# Mutating a minibinder against a flavodoxin domain-containing protein

The target is a flavodoxin domain-containing protein from Bacillota.

Target sequence: MSRVIIYKSKTGHTERYARMLSKELNIPCYSYNDAKVSENDEIIFLSYIYAYKIMGLSKILKRYKVKVIIAVGALAYSKDYLNTLKDANNIKLPFFYLRGGIDYSKLNFFFRKFLPVIGKGIAKDDKELLNLFKNGGDFVTKDNLNEVLNYLK

Starting binder: SLEEIIEMLEMIEAAFDELEIFLDMLRIYLEQKLKRNGGDSDDNEYLKKLLKIIKKIDNHMAKMMEIIDDEIDELKEELEEEERRRRR

In silico complex, binder last:
Amino acid sequence: MSRVIIYKSKTGHTERYARMLSKELNIPCYSYNDAKVSENDEIIFLSYIYAYKIMGLSKILKRYKVKVIIAVGALAYSKDYLNTLKDANNIKLPFFYLRGGIDYSKLNFFFRKFLPVIGKGIAKDDKELLNLFKNGGDFVTKDNLNEVLNYLK
Amino acid sequence: SLEEIIEMLEMIEAAFDELEIFLDMLRIYLEQKLKRNGGDSDDNEYLKKLLKIIKKIDNHMAKMMEIIDDEIDELKEELEEEERRRRR
């Protein structure tokens, strides 16, 4: 019986966390589409968030023995946000959130013309969030793994 | 070709990603406006209704994105199998 990391990544942020975690725990990690994992392995699953859904989660839970779920998103952590994600995905397992980012180089931004209009309202209350949506950002760091690593030791 | 179908589906995913960024901005704007109003003003009924509608839209978009993502994965497996047969 071995522990294995499976990750599902779209713009690279989740993959970077998975590779860091793999190095720190000295266990292999595989992409979601890689079928080199036994059904008897214990899975640490990392994936990105789309509209409150942890992508690929329901499929991986049916196939493997998932022990830990790690969601990667662009928004700053809050307890309310974590609880919203848990409810939206019906999570019954240990669950962690890591801040990734937004990489606009892979998107076609026809909505960019509307950002200044919406941003005037947000700019009064949260300039950092407006900047994130306007310019993107990258918040991947090894320090964000500290709670996950303390749990998995 | 399978490659062309996969590329088209990935373009649809990119469009959904852009729409989700917009919906996130709109949701956050409305939540901030609701908080500013103190929670019990008459305007808050309309803000809460719109937030509920946005959450419904997000749920449907997430389901559609899962379908598209699953189809892309299946097509990529089929492409890899086709390439293996051609090498034989």

All structures and binding outcomes here are predicted from modelled interfaces, not measured.

## 1. What does p.Ala14Arg + p.Glu18Ile + p.Asp58Phe + p.Asp73Tyr do to the binder?

Predicted affinity increases, making this variant the parent, the design that further mutations build on. The binder's Phe58 lies against target Ala51 and Tyr52, where aspartate reached only Ala51; a ring plausibly suits this patch better than a charge. Binder Ile18 still meets target Phe111 but gives up glutamate's hydrogen bonds to the nearby backbone. Binder Tyr73 loses a salt bridge to target Lys8, and the new arginine only grazes the target.

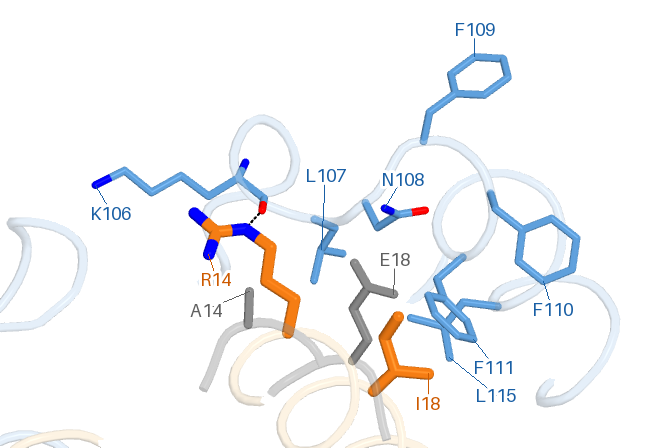
p.Glu18Ile + p.Ala14Arg, with old side chains gray, new ones orange, and target residues including Lys106 and Phe111 blue. The close-ups each come from a single predicted structure, whose polar contacts are dashed; the text follows the consensus of the predictions, so the two can differ.

## 2. How does p.Ile21Met + p.Glu31Asn + p.Met65Leu + p.Glu66Asp fare?

It scores below the parent. Binder Met21 gains contact with target Tyr104 and Phe111, but the shorter leucine at binder position 65 loses target Met55 while keeping Tyr50. That loss may contribute, though no mutation is tested alone.

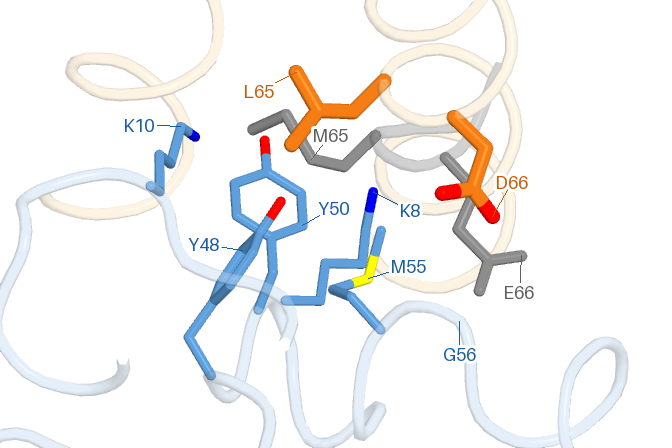
p.Met65Leu + p.Glu66Asp beside target Lys8, Tyr50 and Met55.

## 3. What follows from p.Phe58Asp + p.Asp69Glu + p.Asp70Glu?

Predicted affinity decreases. Binder Glu69 gains a salt bridge to target Lys8 and a hydrogen bond to target Tyr48, while binder Glu70 preserves the bridge to target Lys59. Returning binder position 58 to aspartate removes the contact with target Tyr52, which may outweigh those polar gains.

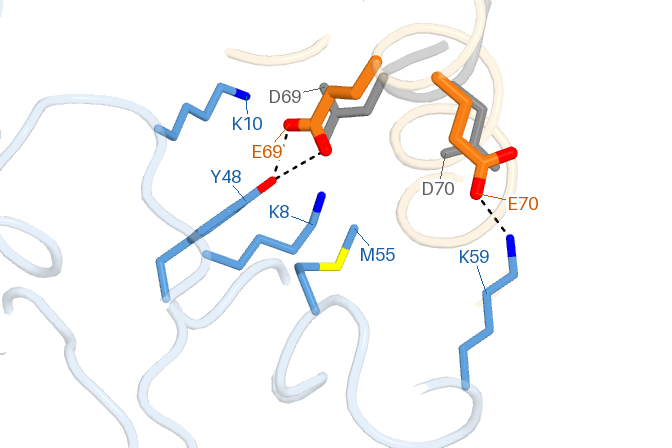
p.Asp69Glu + p.Asp70Glu with target Lys8, Tyr48 and Lys59.

## 4. What happens with p.Glu20Asp + p.Lys35Gln + p.Glu66Arg + p.Tyr73Phe?

The variant is less likely to bind, by the model, and cannot be placed reliably. The parent's Glu20 rests against target Tyr50 and hydrogen-bonds to the backbone of target Ala51. Aspartate, one carbon shorter, may not reach.

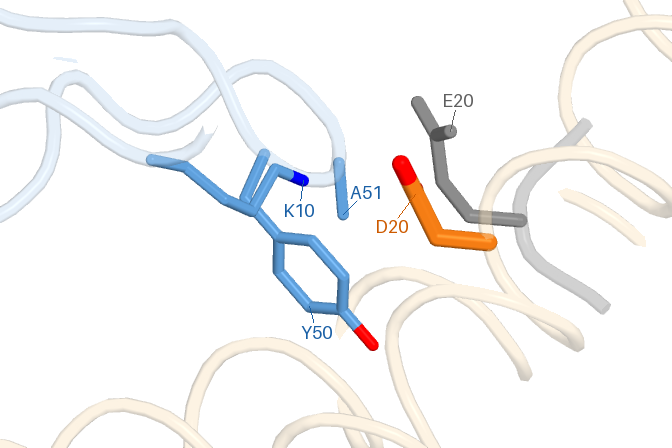
p.Glu20Asp near target Lys10, Tyr50 and Ala51.

## 5. Where does p.Asp17Gln + p.Met61Ile + p.Glu66Val + p.Asp69Thr land?

It scores far below the parent, with no dependable binding arrangement. The mutations remove the charge that pairs binder Asp17 with target Lys10 and replace a methionine touching target Tyr50. They also put three beta-branched residues, generally less favorable in helices, into the second helix. The cause remains unresolved.

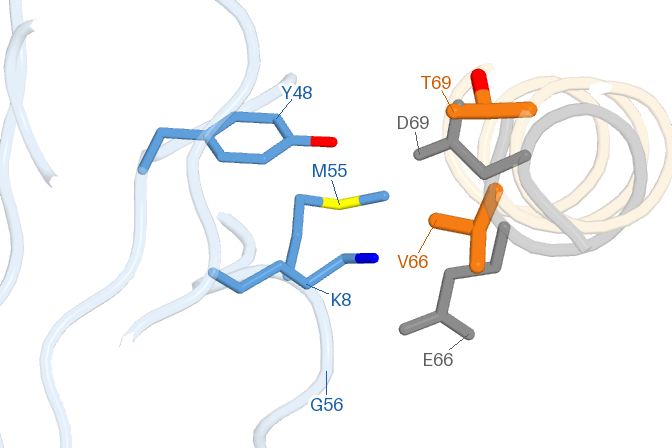
p.Asp69Thr + p.Glu66Val, laid onto the parent's pose, near target Lys8, Tyr48 and Met55.

## 6. What is the effect of p.Arg27Leu + p.Glu31Asn + p.Phe58Gln?

The combination is predicted to be damaging. Binder Leu27 cannot make arginine's hydrogen bond to target Tyr52, and binder Gln58 loses phenylalanine's contact with the same ring. Binder Lys55 now leans on that tyrosine, apparently without compensating.

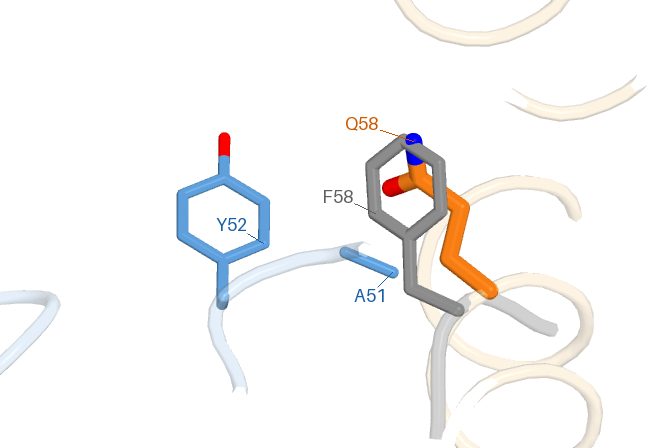
p.Phe58Gln beside target Ala51 and Tyr52.

## 7. How does p.Arg14Ile + p.Arg27Asp + p.Tyr29Arg + p.Tyr73Phe compare?

It is predicted to be tolerated, about level with the parent, which is retained. Binder Asp27 still hydrogen-bonds to target Tyr52 despite the reversed charge, and binder Arg29 and Phe73 keep their target partners, Ile122 and Asn33. Preserved contacts may explain the unchanged outcome.

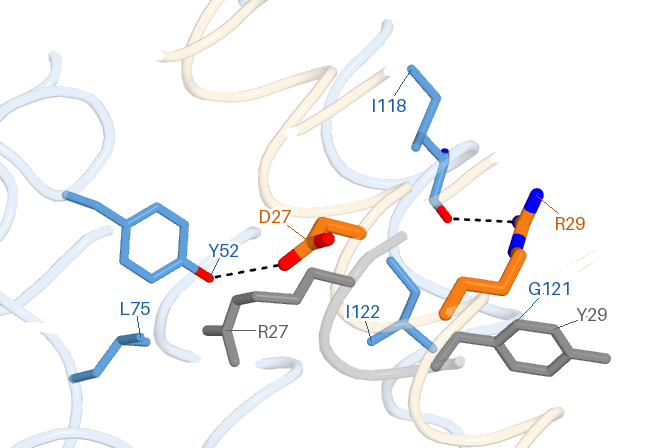
p.Tyr29Arg + p.Arg27Asp with target Tyr52 and Ile122.

## 8. What comes of p.Glu20Lys + p.Phe22Val + p.Asp24Leu + p.Met61Val?

Predicted affinity decreases sharply, and the binder's placement becomes uncertain. Lysine reverses the charge facing the backbone of target Ala51, while small valines replace side chains that reached target Ile118 and Tyr50. Any of these changes could contribute.

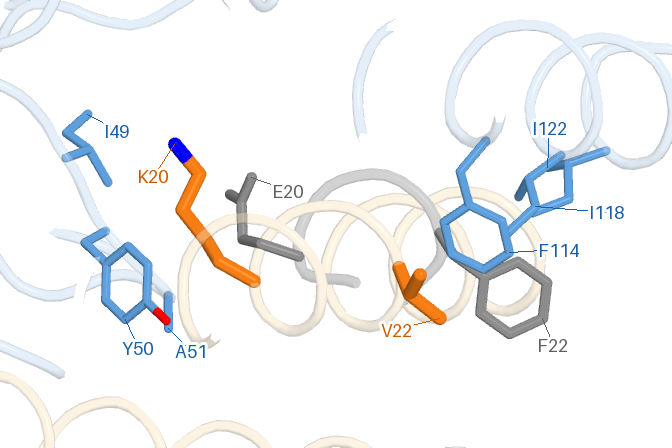
p.Glu20Lys + p.Phe22Val near target Tyr50, Ala51 and Ile118.

## 9. What happens with p.Glu13Gln + p.Phe16Leu + p.Asp17Ile + p.Glu31Lys?

This variant is more likely to bind, by the model, and becomes the parent. Binder Ile17 surrenders the salt bridge to target Lys10, but that lysine gains a hydrogen bond from binder Gln13 and a bridge to binder Asp69. Binder Leu16 keeps a backbone hydrogen bond to target Tyr50, and binder Asp24 now bonds to target Tyr52. The rearranged polar network may account for the gain.

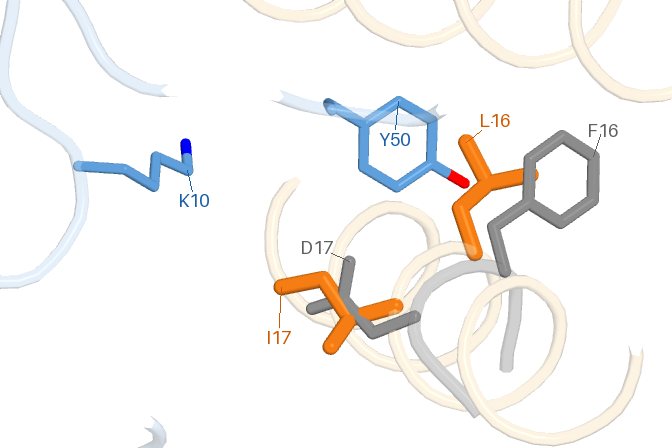
p.Asp17Ile + p.Phe16Leu beside target Lys10 and Tyr50.

## 10. How does p.Gln13Met + p.Arg14Lys + p.Phe22His + p.Met65Phe fare?

It scores far below the parent and yields no trustworthy complex. Methionine lacks the amide that bonded to target Lys10, histidine offers a more polar ring to target Ile118, and rigid phenylalanine may fit poorly against target Tyr50 and Met55. These explanations are inferred from the parent's contacts.

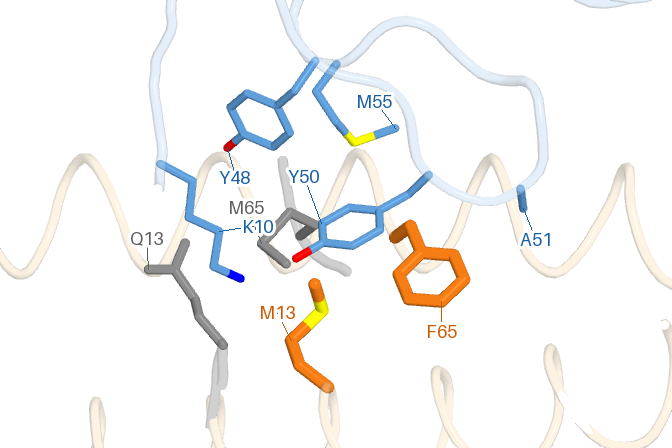
p.Met65Phe + p.Gln13Met with target Lys10, Tyr50 and Met55.

## 11. What does p.Gln13Ile + p.Ile18Leu + p.Leu26Ala + p.Ala62Lys do?

It is predicted to be very damaging, leaving the binder without a convincing placement. Isoleucine cannot supply glutamine's hydrogen bond to target Lys10. Binder Lys62 may also repel target Lys53, against which the small alanine sat.

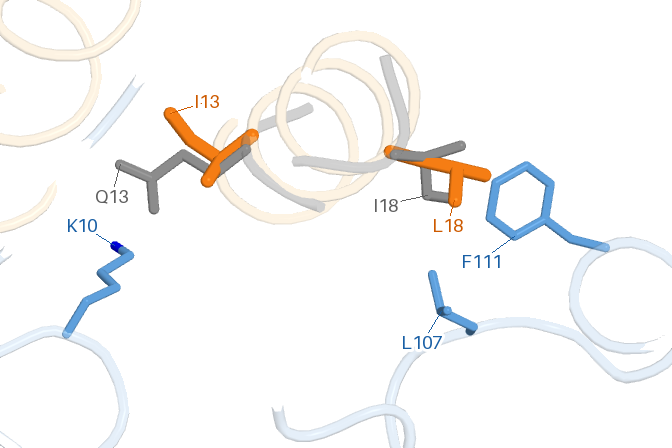
p.Ile18Leu + p.Gln13Ile, laid onto the parent's pose, near target Lys10, Leu107 and Phe111.

## 12. What follows from p.Met25Ala + p.Arg27His + p.Asp42Pro?

The set is predicted to be advantageous and is carried forward. Binder Ala25 keeps target Phe133 but loses target Ile118 and Ile122. Binder His27 preserves the hydrogen bond and packing with target Tyr52, while the proline makes no lasting contact.

The binder also shifts, shedding some polar contacts and bringing its Met11 against target Leu107, Asn108 and Phe111. The smaller residue at position 25 may permit this movement, although its effect is not isolated.

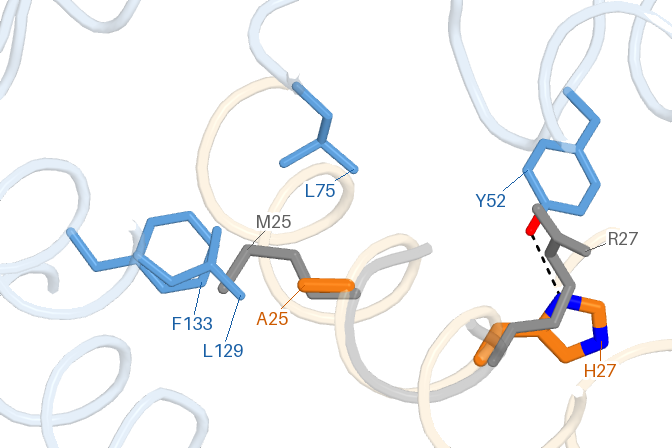
p.Met25Ala + p.Arg27His near target Tyr52 and Phe133, with the old binder laid onto the new pose.

## 13. Where does p.Met11Gln + p.Gln13Leu + p.Glu20Lys + p.Asp69Asn land?

Predicted affinity decreases greatly. Binder Leu13 lets go of target Lys10, and neutral Asn69 in the binder loses the salt bridges to target Lys8 and Lys10. Binder Lys20 bonds to the backbone of target Ile49 instead of Ala51. New hydrogen bonds from binder Gln11 to the target backbone seem insufficient to offset these changes.

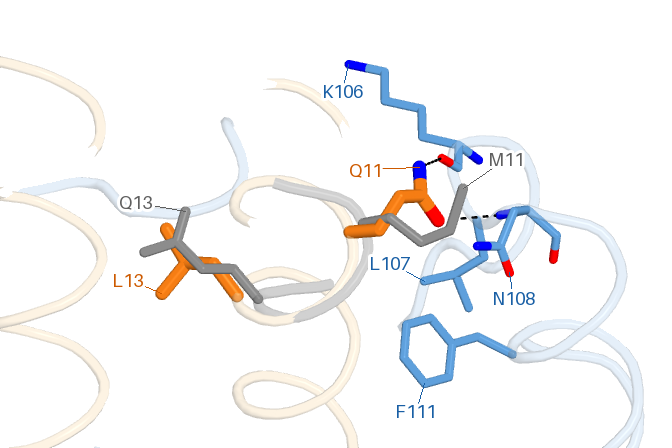
p.Met11Gln + p.Gln13Leu with target Lys106, Asn108 and Phe111, the old binder overlaid on the new pose.

## 14. What is the effect of p.Asn44Ser + p.Glu78Lys + p.Arg87Asn?

Predicted affinity is essentially unchanged, and the parent stays. None of these second-helix positions touches the target consistently, before or after, which probably explains their tolerance.

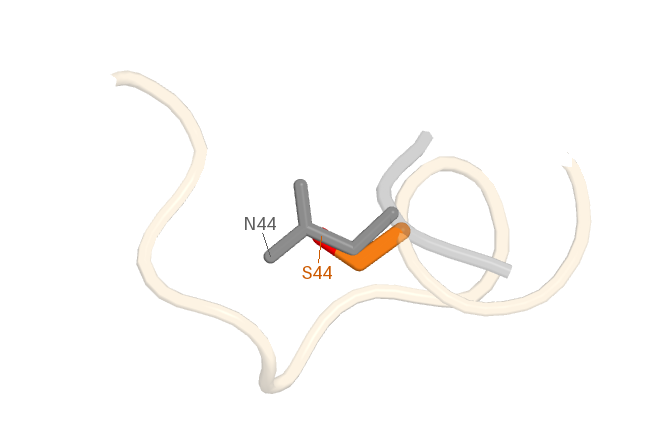
p.Asn44Ser, with no target residue close enough to draw.

## 15. What comes of p.Met11Ala + p.Arg14Thr + p.Ala15Ile?

The variant is much less likely to bind, by the model. Binder Ala11 loses methionine's hold on target Lys106, Leu107, Asn108 and Phe111. Binder Ile15 loses alanine's contact with target Phe111, perhaps because it is too bulky to sit there, and the binder moves to a different pose.

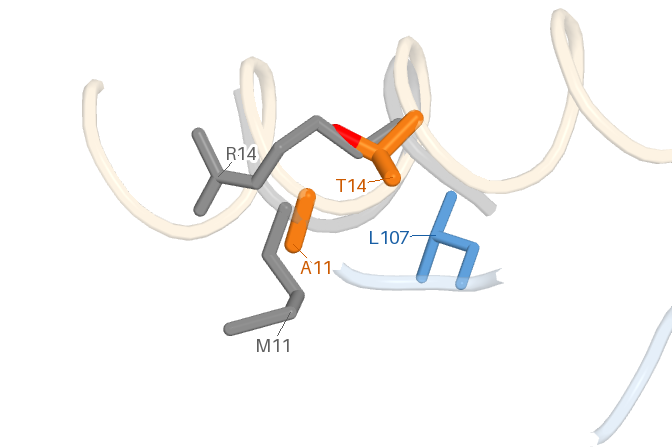
p.Met11Ala + p.Arg14Thr near target Leu107, the old binder overlaid on the new pose.

## 16. How does p.Leu16Val + p.Ile17Tyr + p.Ala25Met + p.Ile72Tyr compare?

It scores far below the parent. Binder Tyr17 meets target Thr11 and Leu107 instead of Lys10, Tyr48 and Tyr50. Restored binder Met25 regains target Ile118 and Ile122, but the pose shifts and binder Met11 comes away from the target. This fits the idea that bulk at position 25 governs the seating, without proving it.

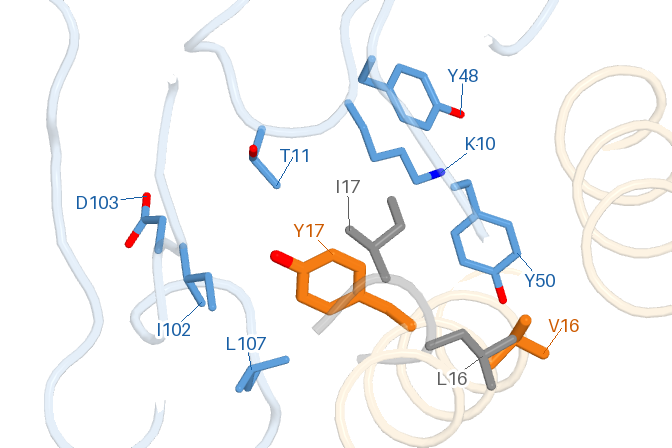
p.Ile17Tyr + p.Leu16Val beside target Thr11, Tyr50 and Leu107.

## What does this target want from a binder?

The best design is variant 12, which also inherits the mutations of variants 1 and 9. It scores far above the start, with a confidently predicted interface.

Final binder: SLEEIIEMLEMIQRALIILEIFLDALHIYLKQKLKRNGGDSPDNEYLKKLLKIIKKIFNHMAKMMEIIDDEIYELKEELEEEERRRRR

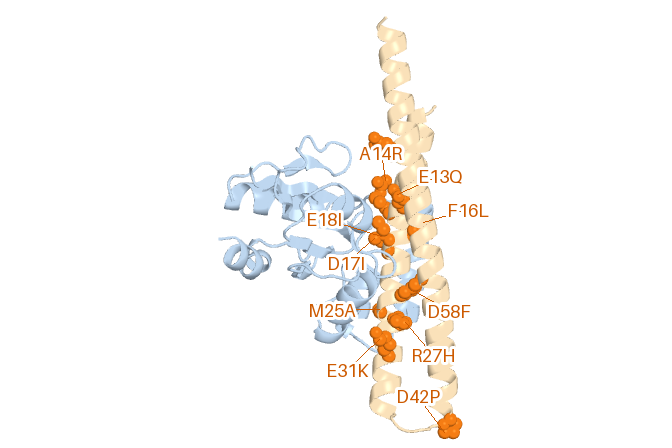
The final complex, with the target pale blue, the binder pale orange and side chains that differ from the start as orange spheres.

The predictions favor a largely hydrophobic face on the first helix. The binder's long Met11 and small Ala15 meet target Phe111, while its Ile18, Ile21, Phe22 and small Ala25 cover the surface around target Ile102, Leu115, Ile118 and Phe133. Target Tyr50 takes nonpolar packing from binder Leu16, Ile17, Met61 and Met65. Target Tyr52 suits an aromatic ring at binder position 58 and a hydrogen-bonding side chain at 27.

The favored polar anchors are binder Glu20 for the backbone of target Ala51, binder Gln13 for target Lys10, and binder Asp69 and Asp70 for the target's Lys8, Lys10 and Lys59.

The predictions argue against shortening or reversing the acid at binder position 20, neutralizing 69, making 13 hydrophobic, or replacing the phenylalanines at 22 and 58 or the methionines at 11, 61 and 65. Because mutations always come in groups here, each of these preferences remains an inference.